Fitting a Nanobody to a Basic and Nonpolar Site on a DUF968 Domain-Containing Protein

A protein surface that mixes positive charge with exposed nonpolar side chains makes two demands on a binder. The nonpolar parts are best covered by side chains that shed water easily, while the arginines and lysines reward negative charge, hydrogen bonds and the flat faces of aromatic rings. The site studied here, on a DUF968 domain-containing protein, poses that problem. Its helices present Lys12, Lys74, Trp75, Arg78, Arg81 and Met82, and its loops add Pro14, Cys15, Val16, Arg17, Cys18, Gly19, Gln85, Thr86, Ile90 and Phe91.

The binder is a nanobody, a single antibody domain that reaches its target mainly through three loops, CDR1, CDR2 and CDR3. Residues are numbered sequentially along each chain shown. All structures and outcomes below are computed; the verdicts reflect predicted interface quality, and no experiment stands behind them.

Target sequence: MRSPKRLAEIRKLPCVRCGNPSSQAAHSNSAKHGKGRGIKSSDLFVIPLCFKCHAAFDRFELGNRAKSEAMFEKWLVRVERMLNQTDKEIF

Starting nanobody sequence: QVQLQESGGGLVQPGGSLRLSCAASGSISSVFFAGWYRQAPGKQREPVAISLNGGKTLYAEPVKGRFTISRDNAQNKVYLQMNSLKPEDTAVYYCWLEFAFSFDESWGQGTQVTVSS

Computed backbone of the complex, before any changes:
Amino acid sequence: MRSPKRLAEIRKLPCVRCGNPSSQAAHSNSAKHGKGRGIKSSDLFVIPLCFKCHAAFDRFELGNRAKSEAMFEKWLVRVERMLNQTDKEIF
Amino acid sequence: QVQLQESGGGLVQPGGSLRLSCAASGSISSVFFAGWYRQAPGKQREPVAISLNGGKTLYAEPVKGRFTISRDNAQNKVYLQMNSLKPEDTAVYYCWLEFAFSFDESWGQGTQVTVSS
């Protein structure tokens, strides 16, 4: 699924790992989220990461694939809190 | 393990101000979220204000422009300045932290804020 609106909202958020206000939209590297050869995962599975955290994440420098996927899931929860600070339906 | 204690709640008239304080038993410099939630009788606990480690702040729409969150990492304190209080702000207010890497959460016991004539 592609969502330019979600990507725009994500780019407004600070890095979900370190809090740096200058962030990039980082897609999941997991095939269960739609990642394939030359194909980005779904825009539903996007988090804000600064340049350094994004590069480290994509290179699996933060942990192996299993740990990185688990970390991404927890970052998604953190993102939803940032996007929906007033909407109790997320919690 | 960080423990949290809120203070500064009380009874105030509409239009008044209160400043809530949250004292942490240990360092808060490594937390990702430091924030305040509230729970009114018969309602679910909802986020009010959240401060990120990088200084970015997020506010619930009903409190924007009236409430200000701040934190003092040196004193391990989190604050919520509440201005132009309304009866709708009546709730138990909870201090909350989420750590960046462990994702553990800590919650305070709550402090009552009552806005009434």

In the starting model, the binder's Phe32 and Phe33 in CDR1 lay over the target's Arg78 and Met82. CDR2 contributed Leu52, against Met82. CDR3 supplied Glu98, which formed salt bridges with Arg78 and Arg81, and Phe103, which covered Lys74, Trp75 and Arg78. Each step below was compared with the incumbent, the best design up to that point.

The first step changed one CDR2 residue, leucine 52 to isoleucine. It was computed to be favorable, and isoleucine 52 entered the incumbent. Leucine had rested against the target's Met82, and isoleucine did the same, while the binder's Pro47 lost its contact with the target's Phe91. The contacts therefore do not explain the gain. The two side chains are equal in size and similarly nonpolar, so the different branching may simply have suited the space better.

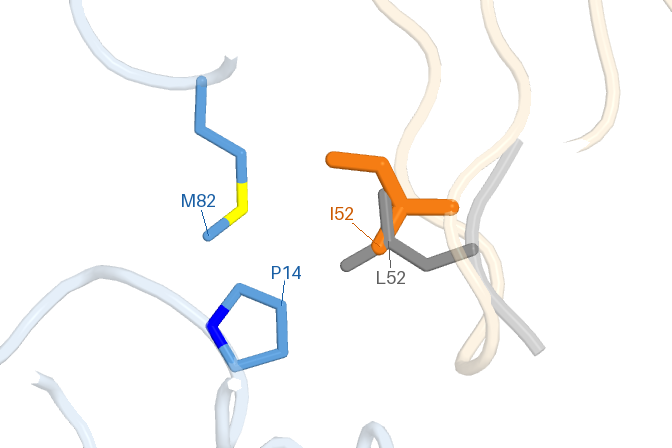
Close-up of leucine 52 to isoleucine, with the old side chain gray, the new one orange, and the target's Pro14 and Met82 blue. Dashes in these pictures mark polar contacts in a single prediction; the description keeps to bonds found in a majority of the models.

The next step made two neighboring CDR2 substitutions, asparagine 53 to valine and glycine 54 to aspartate. The pair was superior by the score, and both were carried forward. Asn53 had used its side chain to hydrogen-bond to the backbone of the target's Cys18 and had touched Gly19; Val53 kept only the Gly19 contact. Asp54 reached the target's Pro14, where glycine had made little contact. The binder's Pro47, Ile50 and Leu58 all gained contact with Phe91, which may have outweighed the lost hydrogen bond. The step does not show which substitution mattered more.

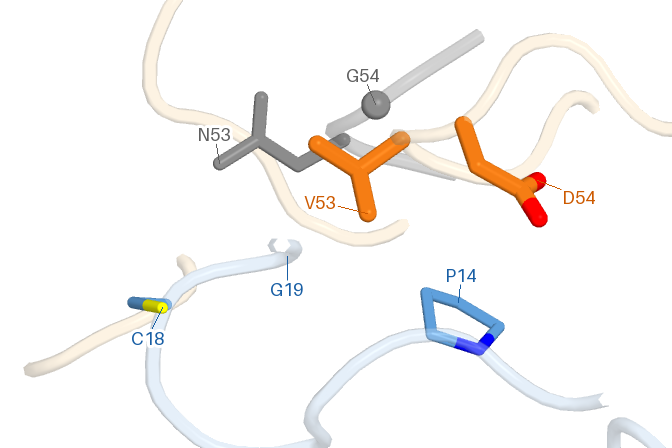
Close-up of asparagine 53 to valine and glycine 54 to aspartate, with the target's Pro14, Cys18 and Gly19.

Two CDR2 substitutions followed, isoleucine 52 to leucine and aspartate 54 to methionine. Together they were inferior by the score, and the incumbent stood. Leu52 touched the target's Pro14 as well as Met82, and Met54 exchanged Pro14 for Gly19, Asn20 and Pro21. The binder also shifted on the target, and its Ile50 and Leu58 came away from Phe91. That loss is a likely contributor, though the two substitutions cannot be separated.

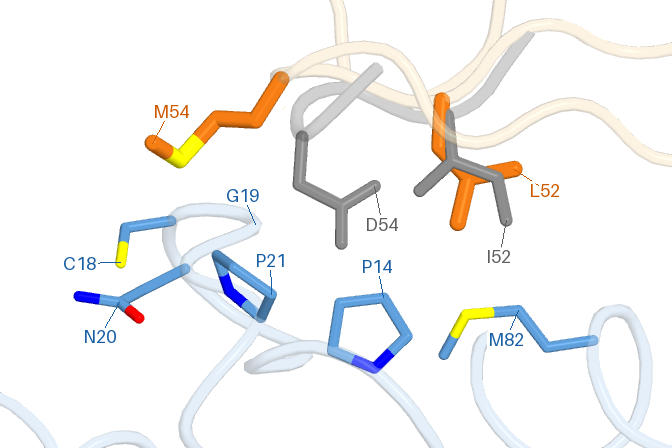
Close-up of aspartate 54 to methionine and isoleucine 52 to leucine, the old binder laid onto the new pose, with the target's Pro14, Cys18, Gly19, Asn20, Pro21 and Met82.

The next step joined phenylalanine 32 to tryptophan in CDR1 with valine 53 to proline and leucine 58 to alanine in CDR2. Predicted affinity fell sharply, and none was kept. Trp32 actually touched more of the target than Phe32 had, adding Pro14 and Cys15 to Val16, Arg78 and Met82. Pro53, however, had only slight contact with Gly19, and Ala58 gave up Arg81 and Phe91 for Thr86. The whole binder shifted. Alanine's small size probably left the area near Phe91 poorly covered, but the step isolates no single cause.

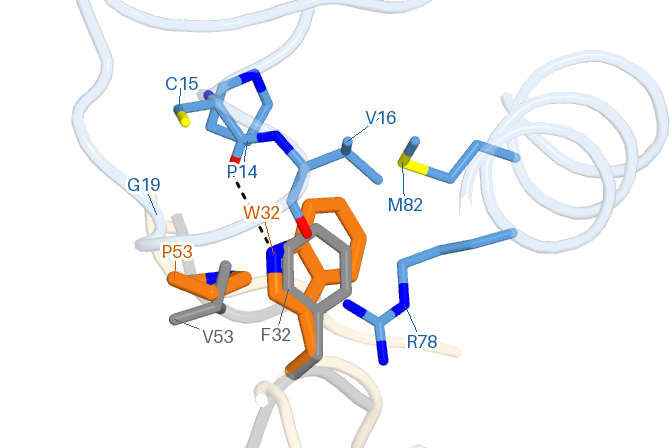
Close-up of phenylalanine 32 to tryptophan and valine 53 to proline, with the target's Pro14, Cys15, Val16, Gly19, Arg78 and Met82.

Three substitutions came next: isoleucine 50 to proline in CDR2, and alanine 100 to isoleucine and phenylalanine 103 to lysine in CDR3. The combination was computed to be strongly unfavorable and was dropped. In the incumbent, Ile50 lay against the target's Arg81 and Phe91, the backbone of Ala100 hydrogen-bonded to Arg78, and Phe103 covered Lys74, Trp75 and Arg78. The model could not place the variant reliably, so its new contacts cannot be read. One plausible factor is that Lys103 brought positive charge toward a lysine and an arginine.

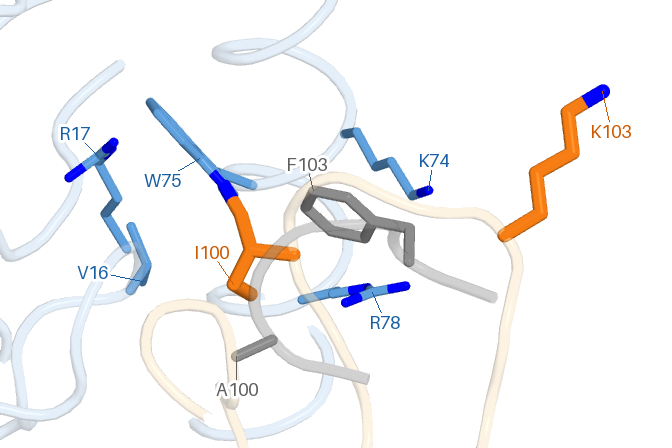
Close-up of alanine 100 to isoleucine and phenylalanine 103 to lysine, with the target's Val16, Arg17, Lys74, Trp75 and Arg78.

The following step combined phenylalanine 33 to leucine in CDR1 with lysine 56 to isoleucine and leucine 58 to glutamine in CDR2. It was far inferior by the score, leaving the incumbent unchanged. Leu33 kept the target's Arg81 and Met82 but lost Arg78. Ile56 reached Pro14, where Lys56 had only brushed Lys12. Gln58 gave up Arg81 and Phe91 for slight contacts with Leu13, Met82 and Asn84. The binder shifted, and its Pro47 and Ile50 also left Phe91. A polar side chain at 58 may have suited that nonpolar neighbor poorly, but the three changes remain entangled.

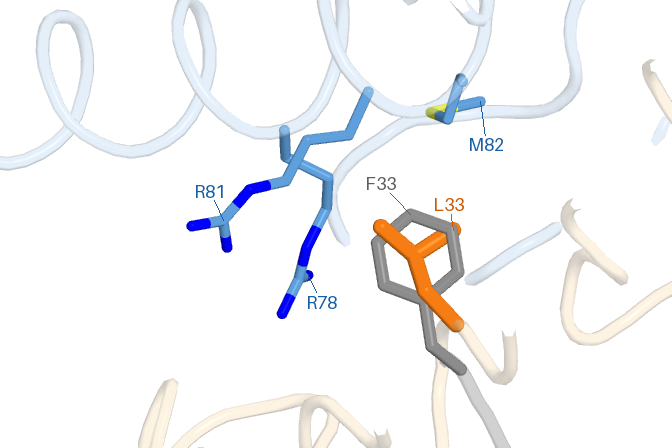
Close-up of phenylalanine 33 to leucine, with the target's Arg78, Arg81 and Met82.

Next came phenylalanine 32 to tryptophan in CDR1 with phenylalanine 103 to leucine in CDR3. Predicted affinity dropped by a wide margin, and both were discarded. Phe32 had lain against the target's Val16, Arg78 and Met82, and Phe103 against Lys74, Trp75 and Arg78. No trustworthy arrangement emerged for the variant, so the contacts offer no explanation. The pair altered the size of one aromatic residue and removed the other, and blame cannot be divided between them.

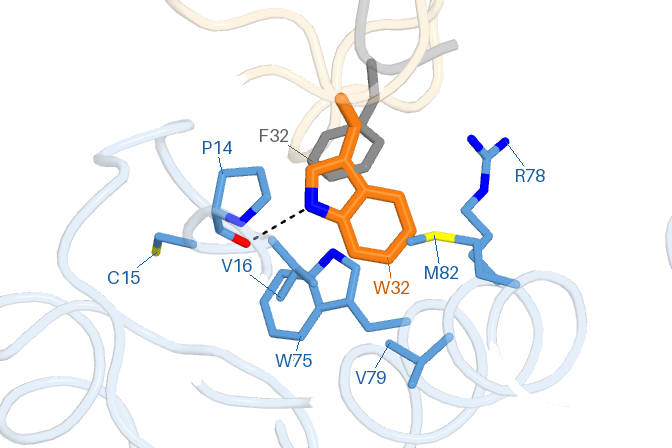
Close-up of phenylalanine 32 to tryptophan, with the target's Pro14, Cys15, Val16, Trp75, Arg78, Val79 and Met82.

A single CDR2 substitution followed, isoleucine 52 to glutamate. It was computed to be far less favorable than the incumbent, which was retained. Ile52 had rested firmly against the target's Met82; Glu52 made only passing contact with Met82 and Gln85. The binder's Val53 picked up Pro14, but this did not compensate. Because nothing else was changed, the penalty belongs to this substitution, probably because a charged side chain is a poor partner for nonpolar methionine.

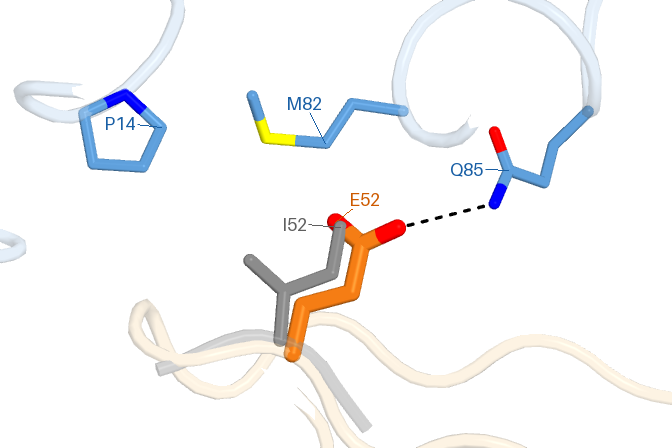
Close-up of isoleucine 52 to glutamate, with the target's Pro14, Met82 and Gln85.

Three substitutions were then made together: serine 30 to aspartate in CDR1, and alanine 100 to lysine and phenylalanine 101 to tyrosine in CDR3. The set was superior by the score, and all three joined the incumbent. Residue 30 had no lasting contact with the target before or after. Lys100 kept the backbone hydrogen bond to Arg78, while its side chain lay against Cys18 and hydrogen-bonded to that residue's backbone. Tyr101 held the same neighbors as Phe101, Arg17 and Cys18. The new lysine contacts are the clearest candidate for the gain, though no variant tested them alone.

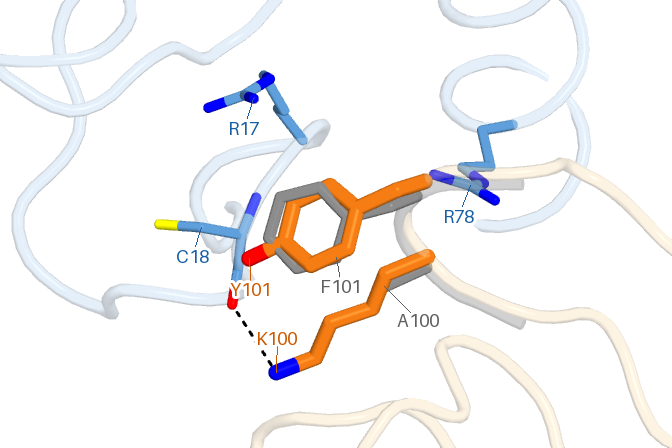
Close-up of alanine 100 to lysine and phenylalanine 101 to tyrosine, with the target's Arg17, Cys18 and Arg78.

The next step changed CDR3 alone, phenylalanine 103 to aspartate. It was inferior by the score and was not adopted. Phe103 had covered the target's Lys74, Trp75 and Arg78, whereas Asp103 touched only Lys74. The binder's Val53 gained Pro14. Opposite charge near Lys74 evidently did not make up, in the prediction, for the lost aromatic ring, which had served both the tryptophan and the arginine.

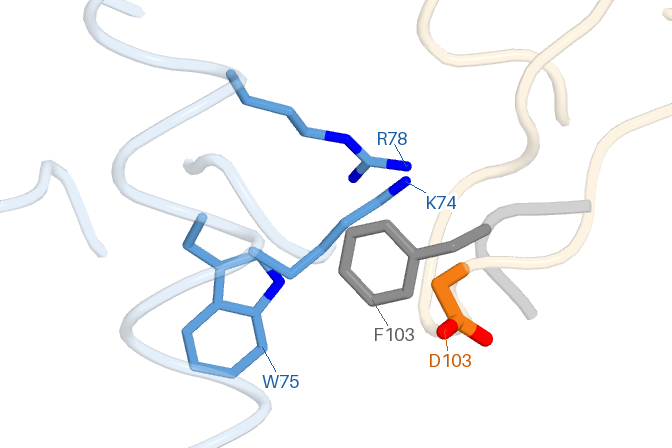
Close-up of phenylalanine 103 to aspartate, with the target's Lys74, Trp75 and Arg78.

Another three-part step followed: phenylalanine 33 to methionine in CDR1, leucine 58 to isoleucine in CDR2 and tryptophan 96 to glutamate in CDR3. Predicted affinity fell, and the incumbent held. Met33 kept the target's Arg78 but not Arg81 or Met82. Ile58 traded Arg81 and Phe91 for Met82 while keeping Gln85, and Glu96 lost Trp96's contact with Arg81. The side chain of Lys100 also lost its hydrogen bond to the backbone of Cys18. Less cover over Arg81 is a reasonable explanation, without assigning it to one change.

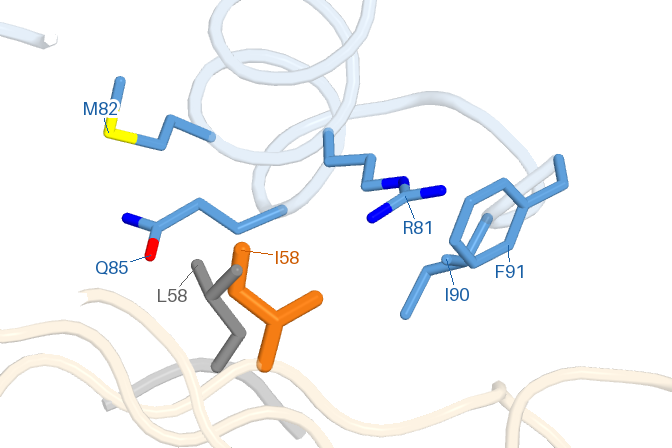
Close-up of leucine 58 to isoleucine, with the target's Arg81, Met82, Gln85, Ile90 and Phe91.

The next set was phenylalanine 33 to tryptophan in CDR1, with aspartate 54 to glutamate and tyrosine 59 to phenylalanine in CDR2. It was computed to be unfavorable, and all three were set aside. Trp33 retained the target's Arg78, Arg81 and Met82. Glu54 moved from Pro14 to Pro21, and residue 59 exchanged slight contacts with Gln85 and Phe91 for one with Ile90. Elsewhere, the binder's Phe32 lost Met82, and Ile50 lost both Arg81 and Phe91. The larger tryptophan may have disturbed its neighbors, but the step cannot confirm that.

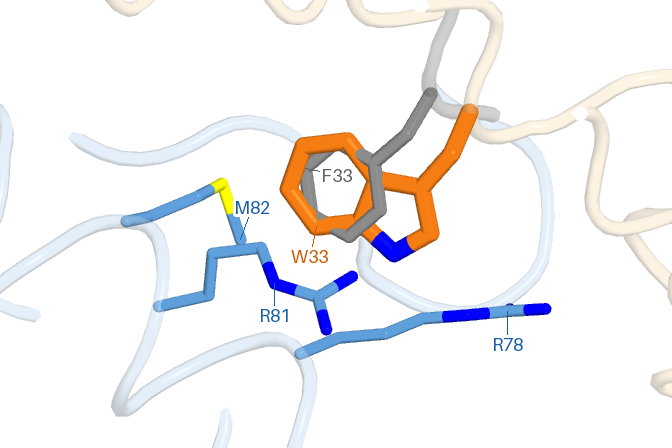
Close-up of phenylalanine 33 to tryptophan, with the target's Arg78, Arg81 and Met82.

Two substitutions came next, phenylalanine 33 to glutamine in CDR1 and leucine 58 to isoleucine in CDR2. The pair was far inferior by the score and was rejected. Gln33 hydrogen-bonded to the target's Arg81 and lay against it, but lost Arg78 and Met82; the binder's Trp96 also lost Arg81. Ile58 kept all of leucine's contacts with Arg81, Gln85 and Phe91. Suspicion therefore falls on the loss of the aromatic ring at 33, although the pair was not separated.

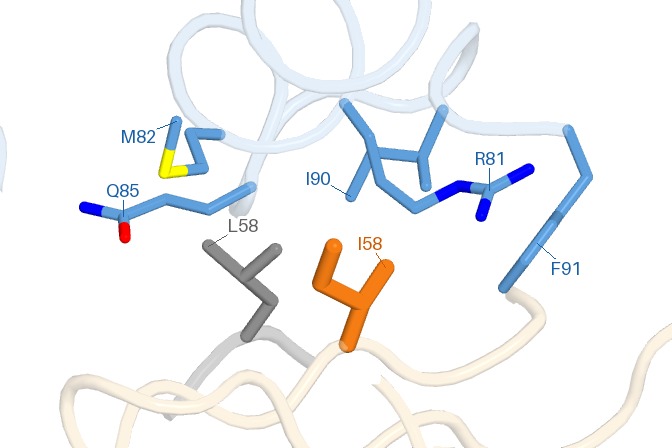
Close-up of leucine 58 to isoleucine, with the target's Arg81, Met82, Gln85, Ile90 and Phe91.

The following step combined isoleucine 50 to phenylalanine and leucine 58 to serine in CDR2 with lysine 100 to aspartate in CDR3. Predicted affinity fell steeply, and the incumbent remained. Phe50 kept the target's Arg81 but lost Phe91. Ser58 hydrogen-bonded to the backbone of Arg81 and touched Met82, giving up Gln85 and Phe91. Asp100 kept the backbone hydrogen bond to Arg78 but lost both side-chain interactions with Cys18. The binder shifted, and its Pro47 left Phe91 too. Reduced nonpolar cover near Phe91 is one likely cause among several.

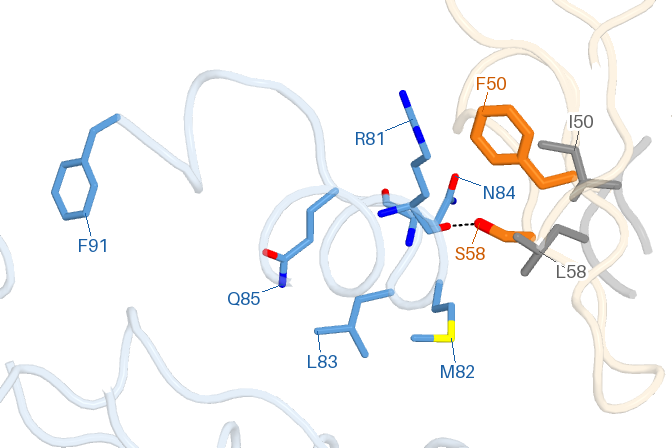
Close-up of leucine 58 to serine and isoleucine 50 to phenylalanine, with the target's Arg81, Met82, Leu83, Asn84, Gln85 and Phe91.

Next, phenylalanine 32 to leucine in CDR1 was paired with phenylalanine 103 to tyrosine in CDR3. The pair was computed to be strongly unfavorable and went no further. The incumbent's two phenylalanines covered the target's Val16, Arg78 and Met82 on one side and Lys74, Trp75 and Arg78 on the other. The variant's position on the target could not be predicted with confidence, so the contacts cannot show which substitution did the harm.

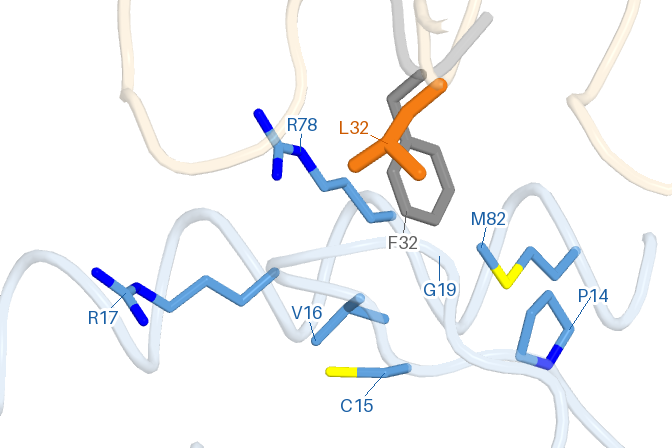
Close-up of phenylalanine 32 to leucine, with the target's Pro14, Cys15, Val16, Arg17, Gly19, Arg78 and Met82.

Two CDR3 substitutions followed, glutamate 98 to aspartate and lysine 100 to alanine. Together they were inferior by the score, and neither was kept. Glu98 had formed salt bridges with the target's Arg78 and Arg81; Asp98 kept only the one with Arg78, perhaps because its side chain is shorter. Ala100 retained the backbone hydrogen bond to Arg78 but lost lysine's contact and hydrogen bond with Cys18. Either loss could have contributed.

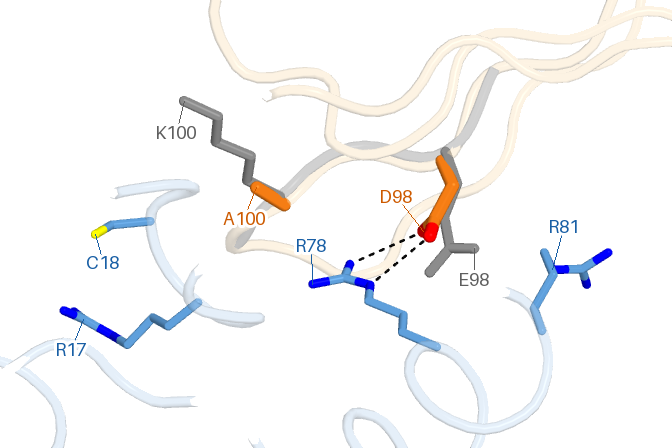
Close-up of lysine 100 to alanine and glutamate 98 to aspartate, with the target's Arg17, Cys18, Arg78 and Arg81.

The next step made one CDR1 substitution, phenylalanine 32 to leucine. Predicted affinity fell sharply, and phenylalanine stayed. Leu32 still touched the target's Arg78 but lost Val16 and Met82. Other contacts weakened as well: the binder's Asp54 left Pro14, Tyr101 left Cys18, and the side chain of Lys100 lost its hydrogen bond to the Cys18 backbone. Here the cost can be assigned to residue 32. Leucine is smaller and lacks an aromatic ring, so it probably filled this space less well.

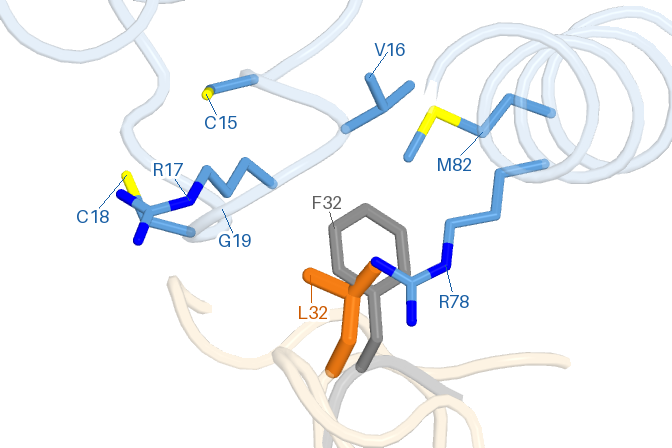
Close-up of phenylalanine 32 to leucine, with the target's Cys15, Val16, Arg17, Cys18, Gly19, Arg78 and Met82.

Three substitutions were then combined: valine 53 to glycine in CDR2, and lysine 100 to alanine and phenylalanine 103 to glutamate in CDR3. The result was far inferior by the score, and the incumbent was unchanged. Gly53 had only slight contact with the target's Gly19, and Ala100 lost the side-chain interactions with Cys18. Glu103 formed a salt bridge with Lys74 but no longer covered Trp75 or Arg78. As a group, the changes removed more nonpolar contact than one new salt bridge was predicted to repay.

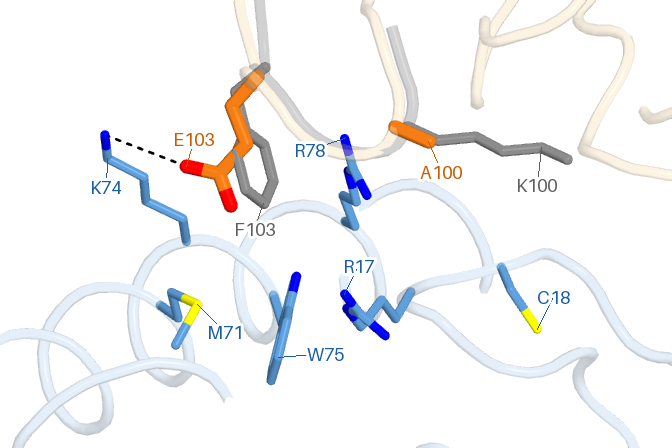
Close-up of phenylalanine 103 to glutamate and lysine 100 to alanine, with the target's Arg17, Cys18, Met71, Lys74, Trp75 and Arg78.

Another step joined isoleucine 52 to leucine in CDR2 with lysine 100 to aspartate and phenylalanine 103 to valine in CDR3. It was computed to be far less favorable, and the incumbent stood. The residues replaced had met the target's Met82, Cys18 with Arg78, and the group Lys74, Trp75 and Arg78, respectively. The variant had no dependable predicted placement, so its contacts explain nothing. Valine is much smaller than phenylalanine and not aromatic, but its share of the loss is unknown.

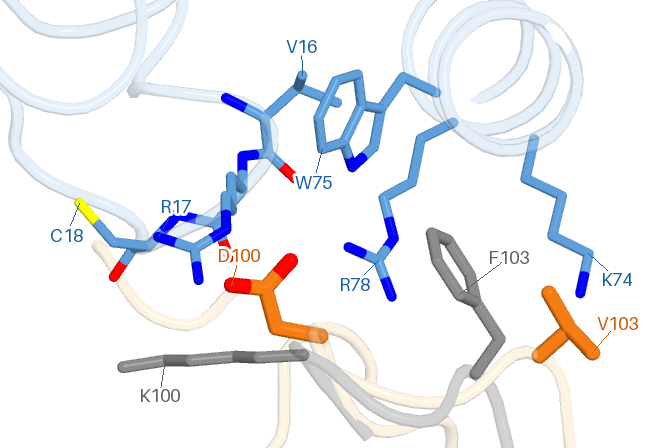
Close-up of lysine 100 to aspartate and phenylalanine 103 to valine, the variant laid onto the earlier design's pose, with the target's Val16, Arg17, Cys18, Lys74, Trp75 and Arg78.

The overall best was therefore the design carrying aspartate 30, isoleucine 52, valine 53, aspartate 54, lysine 100 and tyrosine 101. It scored far better than the starting nanobody, and its interface was predicted with confidence.

Best nanobody sequence: QVQLQESGGGLVQPGGSLRLSCAASGSISDVFFAGWYRQAPGKQREPVAISIVDGKTLYAEPVKGRFTISRDNAQNKVYLQMNSLKPEDTAVYYCWLEFKYSFDESWGQGTQVTVSS

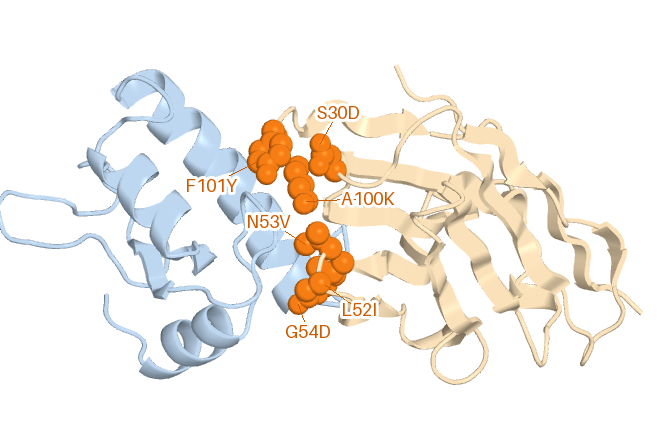
The whole complex, with the target pale blue, the binder pale orange, and the side chains that differ from the starting design shown as orange spheres.

What this target wants, as far as the predictions go, is a largely nonpolar and aromatic surface with a few well-placed polar groups. In CDR1 they favor phenylalanine at 32, over Val16, Arg78 and Met82: leucine alone was costly there, and tryptophan appeared only in combinations that did badly. Phenylalanine also remains the choice at 33, over Arg78, Arg81 and Met82. Leucine, methionine, tryptophan and glutamine all failed to improve on it, though always alongside other changes.

In CDR2 they favor isoleucine at 52, against Met82. It outperformed leucine in a direct comparison, and glutamate was strongly unfavorable on its own. Valine 53 and aspartate 54 improved the design as a pair, so their separate worth is unknown. Nonpolar isoleucine at 50 and leucine at 58 help cover Arg81 and Phe91. Alanine, glutamine and serine at 58 all belonged to sets that fared far worse, and isoleucine there brought no gain in two combinations.

In CDR3 the predictions favor glutamate at 98, facing Arg78 and Arg81, and lysine at 100, whose side chain reaches Cys18. The evidence for both comes from combined changes, as does that for tyrosine at 101. Tryptophan 96 adds cover over Arg81. Phenylalanine 103 is better supported: aspartate alone was inferior, and lysine, leucine, tyrosine, glutamate and valine all sat in combinations that did far worse.

The things to avoid are a charge against Met82, the loss of the aromatic ring over Trp75 and Arg78, and small or polar side chains near Phe91. A new salt bridge or hydrogen bond should not be assumed to repay lost nonpolar cover; in these predictions, it repeatedly did not.